Biochemist: What surface does this binder cover? The target is the Fe2+/Zn2+ uptake regulation protein from Lachnospiraceae, and the design is a 68-residue minibinder.

Target: MCSNEVVIEKLRSHGLRITNQRRILIDIILEHDCASCKEIYYLASKKDPSIGIATVYRMMRTLEEYGIITRNSMYQVEL

Starting design: SESPHSDEIEARLNAAHRAVQAAGSAEEMRRIARRSLREIRKLVRPEADYRRYLEARGELFEMIREAQ

Co-folded model of the target and the binder:
Amino acid sequence: MCSNEVVIEKLRSHGLRITNQRRILIDIILEHDCASCKEIYYLASKKDPSIGIATVYRMMRTLEEYGIITRNSMYQVEL
Amino acid sequence: SESPHSDEIEARLNAAHRAVQAAGSAEEMRRIARRSLREIRKLVRPEADYRRYLEARGELFEMIREAQ
């Protein structure tokens, strides 16, 4: 069972500030298995139009760096 | 880990994306992309950051292709 709180605490333990935009992105990425960056951007922009596509790319790369998702699995959650 | 310029690169890419979406021609889109990449390159000259530059360049060219 993958909990958003578990992911958020892991990111906080590495020093990441969890802003409202980052929280929105984390929730969407974990909810939408195998979604591309553009699909995540589309969903995120409906919740907060100020979220830009580079903000999405950066979050997905951060999650990949910490082992939460993988690029080769279309950003599948691995926790 | 984050590059020292990650926030600024992100802001420049987001602004470029919005400007490309508002552009009226493919030539204008390319002009926007060239300007944005010139500014980003100044920020990511150290070789350890060159991968970030290549990623940004790929994203900008994809934005142009999809807007056509």
């Amino acid at each position: 069972m993958c909990s958003n709180e578990v992911v958020i605490e892991k990111l906080r333990s590495h020093g990441l500030r969890i802003t409202n935009q980052r929280r929105i992105l984390i929730d969407i990425i974990l909810e939408h298995d195998c979604a591309s960056c553009k699909e995540i951007y589309y969903l995120a922009s409906k919740k907060d139009p100020s979220i830009g596509i580079a903000t999405v790319y950066r979050m997905m790369r951060t999650l990949e760096e910490y082992g939460i998702i993988t690029r080769n699995s279309m950003y599948q959650v691995e926790l | 880990s984050e590059s020292p310029h990650s926030d600024e690169i992100e802001a420049r890419l987001n602004a470029a994306h919005r400007a490309v979406q508002a552009a009226g021609s493919a030539e204008e889109m390319r002009r926007i992309a060239r300007r944005s990449l010139r500014e980003i390159r100044k920020l990511v000259r150290p070789e350890a950051d060159y991968r970030r530059y290549l990623e940004a360049r790929g994203e900008l060219f994809e934005m142009i292709r999809e807007a056509q």

Structural biologist: Mainly one helical stretch of the target, from Ile53 and Ala54 through Thr55 and Tyr57 to Arg58 and Arg61. The binder lays its first and third helices against it. The structures and outcomes here all come from computation, and none has been checked at the bench.

Biochemist: Relative to the start, is the binder with Glu55 to Phe tighter or looser?

Structural biologist: Much tighter, by prediction. In the third helix, Glu55 forms a salt bridge with the target's Arg61, whereas Phe rests against its Cys37, Ile53 and Tyr57. The pose shifts: binder Ser1 and Glu59 lose contacts, binder Arg52 meets target Tyr57, and binder Arg51 and Arg52 approach target arginines. Covering a hydrophobic patch probably outweighs the costs. This becomes the working design.

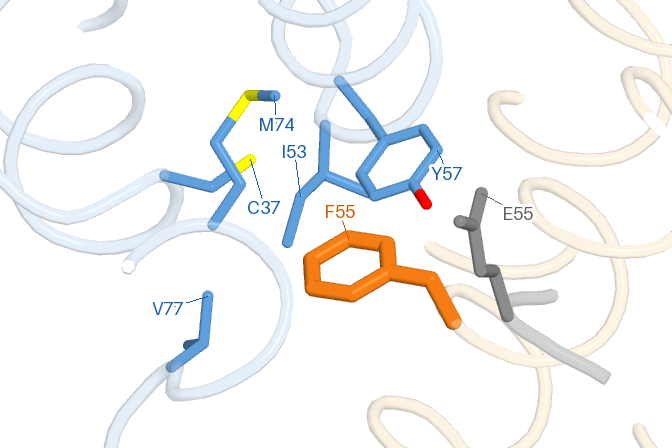
Glu55 to Phe, with the old binder overlaid on the new pose, the old side chain gray, the new one orange, and target residues including Cys37, Ile53 and Tyr57 blue. In every panel, a dashed line is a polar contact in that particular model; a bond that most other predictions lack is treated as absent in the text.

Biochemist: With Gly58 to Asn in the binder, is binding tightened or loosened?

Structural biologist: Seemingly neither, in the model. The glycine, also in the third helix, has no steady partner. Asn only grazes the target's Val77, while binder Leu54 picks up target Leu79. These peripheral contacts appear to add little, and Gly stays.

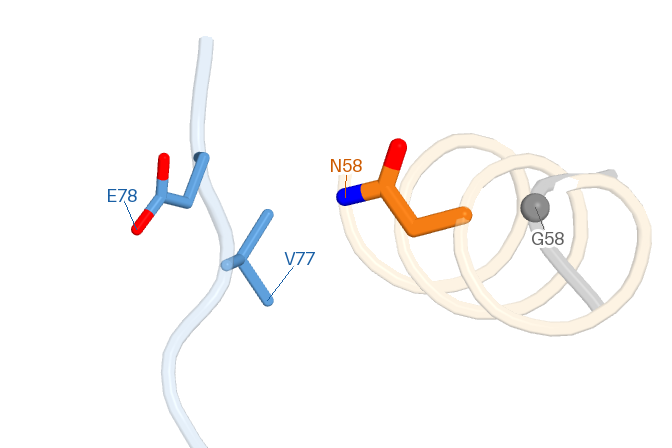
Gly58 to Asn, beside target Val77 and Glu78.

Biochemist: Does binding get worse or better with Asp7 to Gln?

Structural biologist: Far worse, the prediction says. Asp7, in the first helix, pairs with the target's Arg58. Neutral Gln cannot form that salt bridge, which may be the reason, but the mutant cannot be placed reliably on the target, so its contacts are unknown.

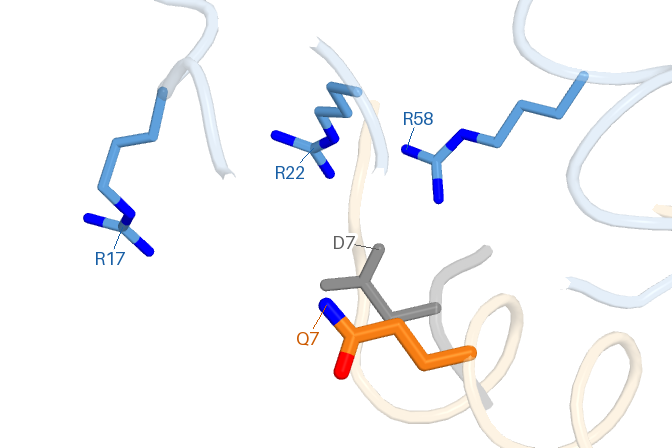
Asp7 to Gln, with target Arg17, Arg22 and Arg58.

Biochemist: Is the Glu2 to Arg mutant a stronger or weaker binder than the working design?

Structural biologist: Much weaker, as computed. Glu2, in the binder's opening loop, also pairs with target Arg58. Again no dependable pose emerges, though reversing the charge plausibly turns attraction into repulsion.

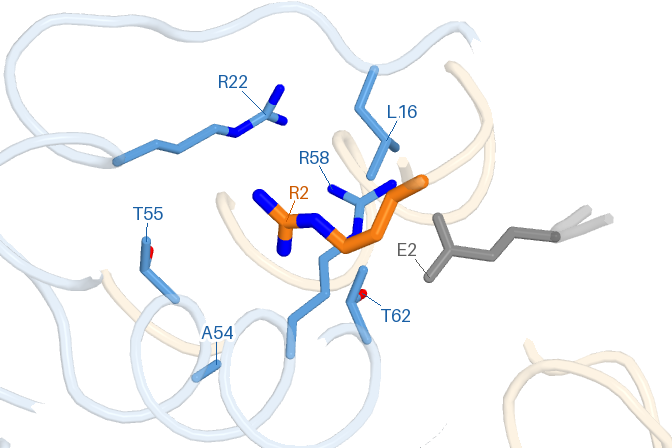
Glu2 to Arg, overlaid on the earlier pose, with target residues including Arg22, Thr55 and Arg58.

Biochemist: Does Arg52 to Met improve or worsen binding?

Structural biologist: It improves predicted binding greatly. Arg52, in the third helix, lies against the target's Tyr57 but holds a positive charge near its Arg58. Met keeps the Tyr57 contact and also fits against target Ala54 and Arg58. Replacing repulsion with flexible, nonpolar packing is the likely benefit. The working design now carries Met52 and Phe55.

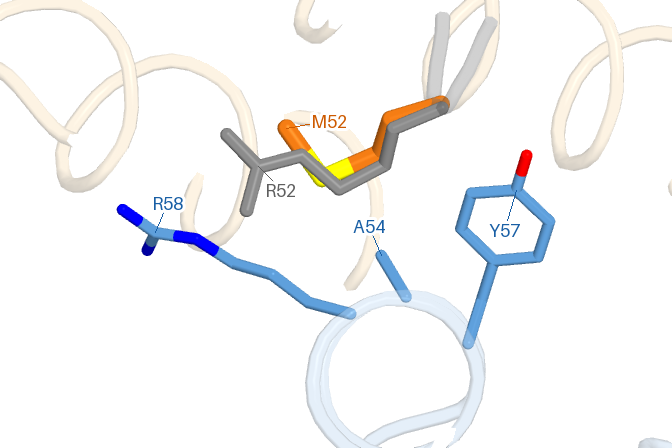
Arg52 to Met, with target Ala54, Tyr57 and Arg58.

Biochemist: Against that design, is the Leu13 to Tyr mutant tighter or looser?

Structural biologist: Looser, in the model. Leu13, in the first helix, sits on the target's Ala54, and Tyr reaches its Ile53 as well. Binder Arg51 gains contact with target Arg61, while binder Met52 leaves Ala54. The ring may be too bulky here, though the contacts alone don't establish that.

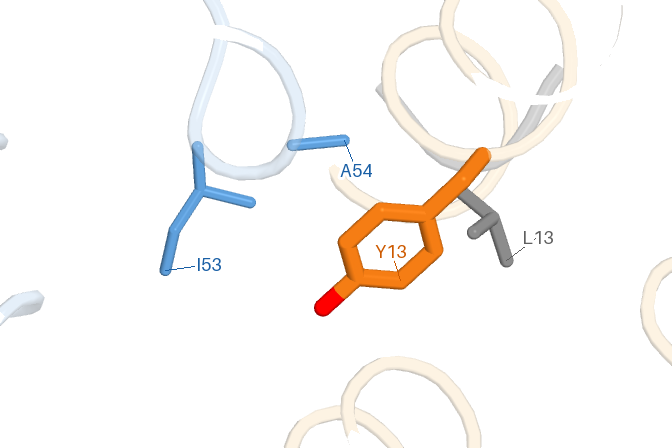
Leu13 to Tyr, with target Ile53 and Ala54.

Biochemist: With Ser6 to Asn, is binding tightened or loosened?

Structural biologist: Loosened, by the look of the prediction. Either side chain at this first-helix position just brushes the target's Arg58, and binder Arg51 again settles against target Arg61. The contacts offer no clear explanation.

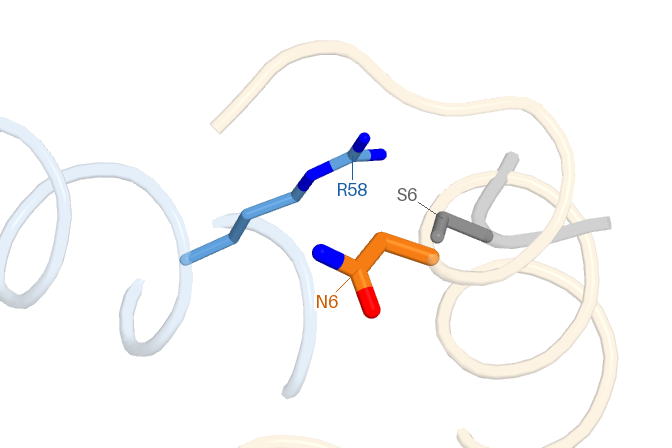
Ser6 to Asn, near target Arg58.

Biochemist: Can you tell me whether binding gets worse or better with Arg51 to Ala?

Structural biologist: Far worse, as modelled. Arg51, in the third helix, lies near the target's Arg61 and Arg71, so removing its charge might seem helpful. Ala even nestles against Arg61, and binder Leu13 gains target Ile53. None of this accounts for the loss, but it cautions against judging a residue by nearby like charges alone.

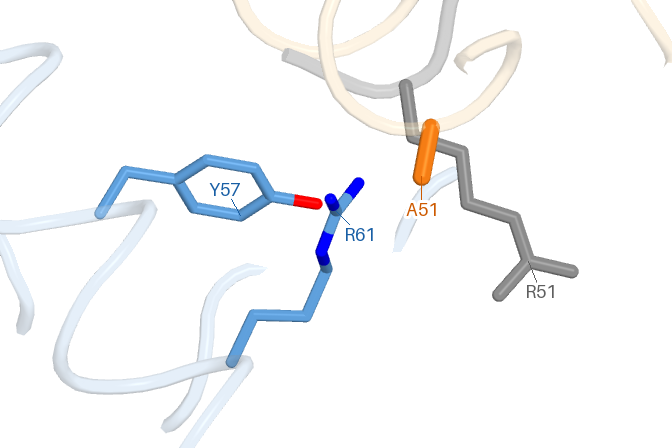
Arg51 to Ala, with target Tyr57 and Arg61.

Biochemist: Is the Glu10 to Met mutant stronger or weaker than the working design?

Structural biologist: Much weaker, by prediction. From the first helix, Glu10 lies against the target's Ala54 and Thr55, hydrogen-bonds to Thr55 and forms a salt bridge with Arg58. Met touches all three but makes neither polar interaction. Contacts shift elsewhere too, including a new hydrogen bond from binder Ser6 to Arg58, but apparently nothing replaces the carboxylate.

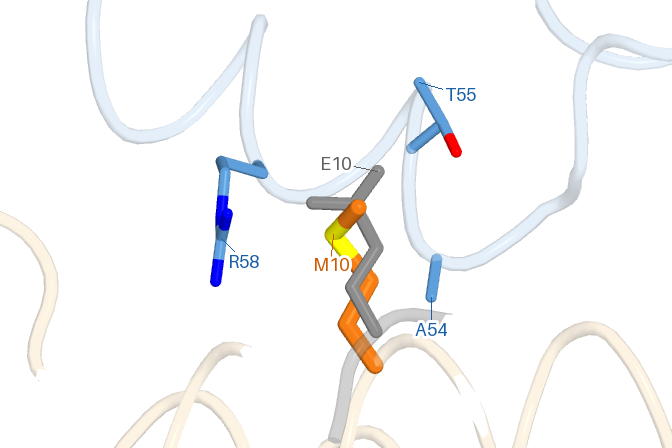
Glu10 to Met, with target Ala54, Thr55 and Arg58.

Biochemist: Does Phe55 to Trp improve or worsen binding?

Structural biologist: Neither; the prediction looks neutral. In the working design, Phe55 covers the target's Cys37, Ile53, Tyr57 and Val77. Trp keeps all but Val77, so either aromatic ring seems to suit the patch. Phe stays.

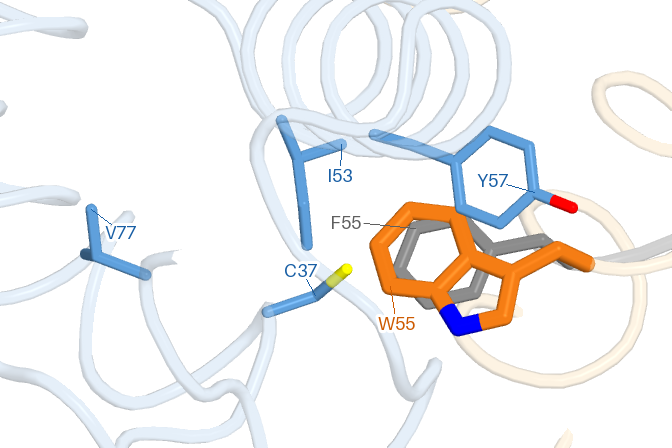
Phe55 to Trp, with target Cys37, Ile53, Tyr57 and Val77.

Biochemist: Is the Glu10 to Ser mutant a tighter or a looser binder?

Structural biologist: Looser, as computed. Ser touches the target's Arg58 but gives up the salt bridge, the hydrogen bond to its Thr55 and the packing against Ala54 and Thr55. Polarity without glutamate's reach and charge seems insufficient.

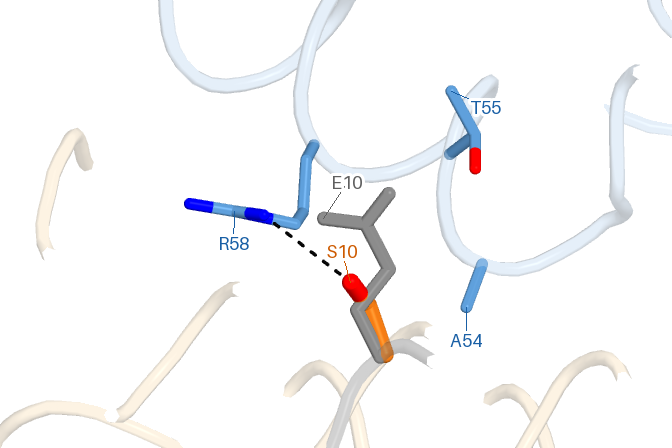
Glu10 to Ser, with target Ala54, Thr55 and Arg58.

Biochemist: With Phe55 to Ile, is binding tightened or loosened?

Structural biologist: Loosened, going by the model. Ile holds the target's Ile53 and Tyr57 but misses Cys37 and Val77. Among other adjustments, binder Asn14 and His17 lose their packing against target Ala54 and Tyr41, respectively. A smaller, branched side chain probably fills this patch less well than Phe or Trp.

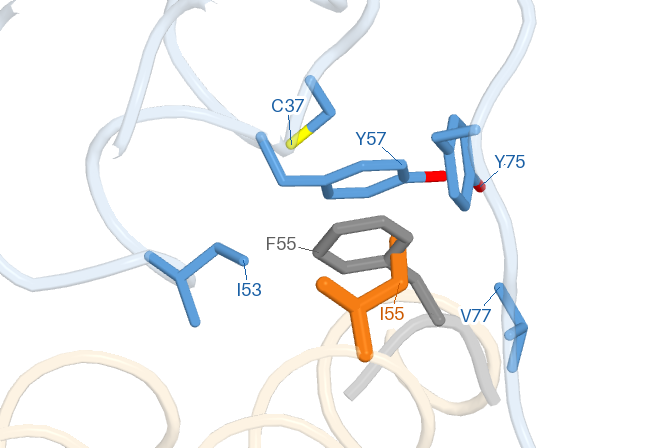
Phe55 to Ile, with target residues including Cys37, Ile53, Tyr57 and Val77.

Biochemist: Does binding get worse or better with Leu13 to Glu?

Structural biologist: Far worse is the prediction. Where Leu rests on the target's Ala54, Glu hydrogen-bonds to its Tyr57 and pairs with its Arg58. But the pose shifts, and binder Asp7 and Glu10 both lose their salt bridges to Arg58, with Asp7 turning to target Arg22. The added acid seems to compete with the existing ones while sacrificing a nonpolar contact.

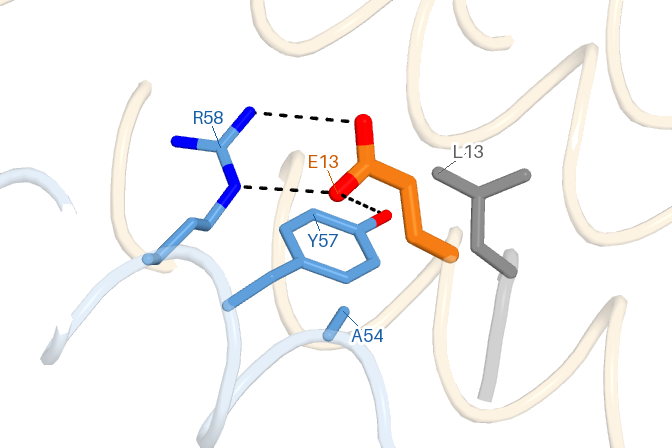
Leu13 to Glu, with target Ala54, Tyr57 and Arg58.

Biochemist: And Leu13 to Ile: stronger or weaker?

Structural biologist: Neither, with predicted binding about on par with the working design. Ile sits on target Ala54 as Leu does, suggesting that a medium aliphatic side chain is enough. Binder Glu59 gains target Ile53, and binder Met52 loses Ala54, so that loss need not be costly. Leu stays.

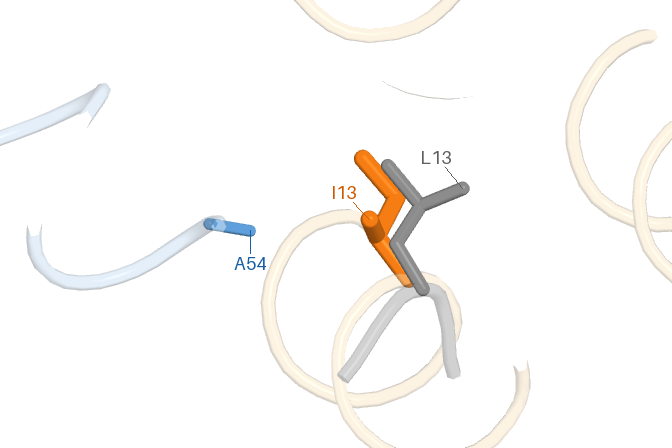
Leu13 to Ile, beside target Ala54.

Biochemist: Can you tell me whether Leu54 to Arg in the binder improves or worsens binding?

Structural biologist: It worsens it, in the model. Leu54, in the third helix, lightly touches the target's Glu78 and Leu79, while Arg finds no lasting partner. Packing shifts elsewhere, too. Extra positive charge may be unwelcome near this arginine-rich surface, but the contacts leave the cause uncertain.

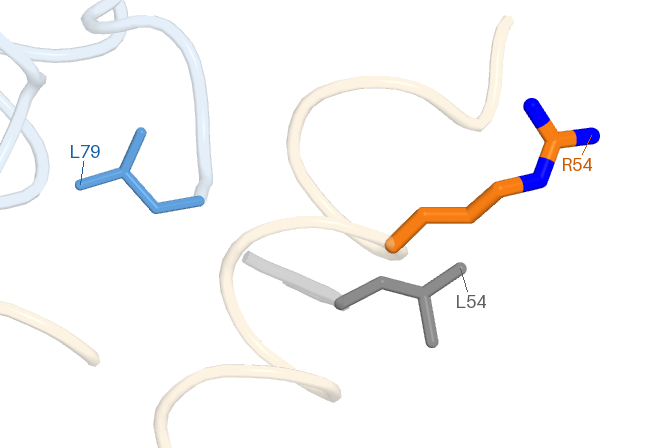
Leu54 to Arg, near target Leu79.

Biochemist: Relative to the working design, is the Glu10 to Pro mutant tighter or looser?

Structural biologist: Far looser, by prediction. Pro touches the target's Arg58 but loses the salt bridge and the contacts with its Ala54 and Thr55. Binder Asp7 loses its bridge to Arg58 too, and new contacts, including one between binder Asp49 and target Arg61, do not compensate. Proline may also distort the first helix.

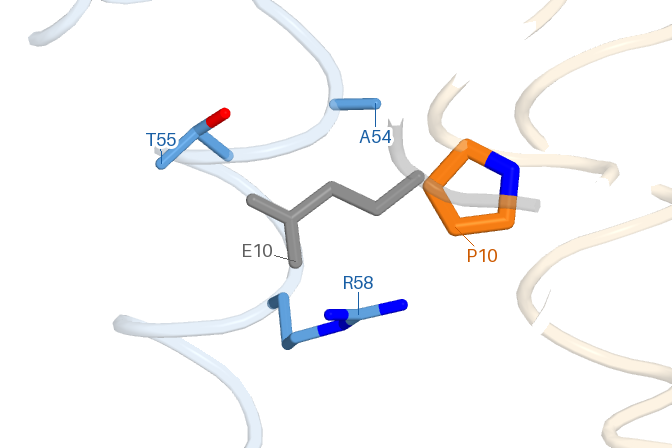
Glu10 to Pro, with target Ala54, Thr55 and Arg58.

Biochemist: Which design comes out best overall?

Structural biologist: The one carrying Glu55 to Phe and Arg52 to Met. It is predicted to bind far better than the start, with a confidently modelled interface.

Final design: SESPHSDEIEARLNAAHRAVQAAGSAEEMRRIARRSLREIRKLVRPEADYRMYLFARGELFEMIREAQ

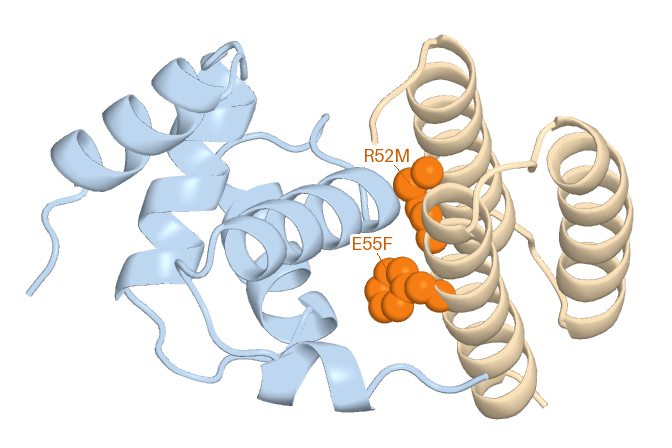
The final complex, with the target pale blue, the binder pale orange, and the changed side chains, Met52 and Phe55, as orange spheres.

Biochemist: So what does this target want from a binder?

Structural biologist: The predictions favor acidic residues around the target's Arg58, supplied by binder Glu2, Asp7 and Glu10, with Glu10 also bonding to target Thr55. Alongside, they favor nonpolar cover: an aromatic ring at binder position 55 over target Cys37, Ile53 and Tyr57, Met at binder position 52 against target Tyr57 and Arg58, and Leu or Ile at binder position 13 over target Ala54.

Binder Asn14 and Arg18 add hydrogen bonds to the target's backbone, binder His17 meets target Tyr41 and Ile53, and binder Glu59 pairs with target Lys38, though no mutant probes these positions. The predictions also favor keeping the binder's Ser6, Arg51 and Leu54, for less clear reasons. They argue against removing or reversing the acids that meet Arg58, putting Tyr or Glu at binder position 13, or trading the ring at position 55 for a smaller, branched side chain.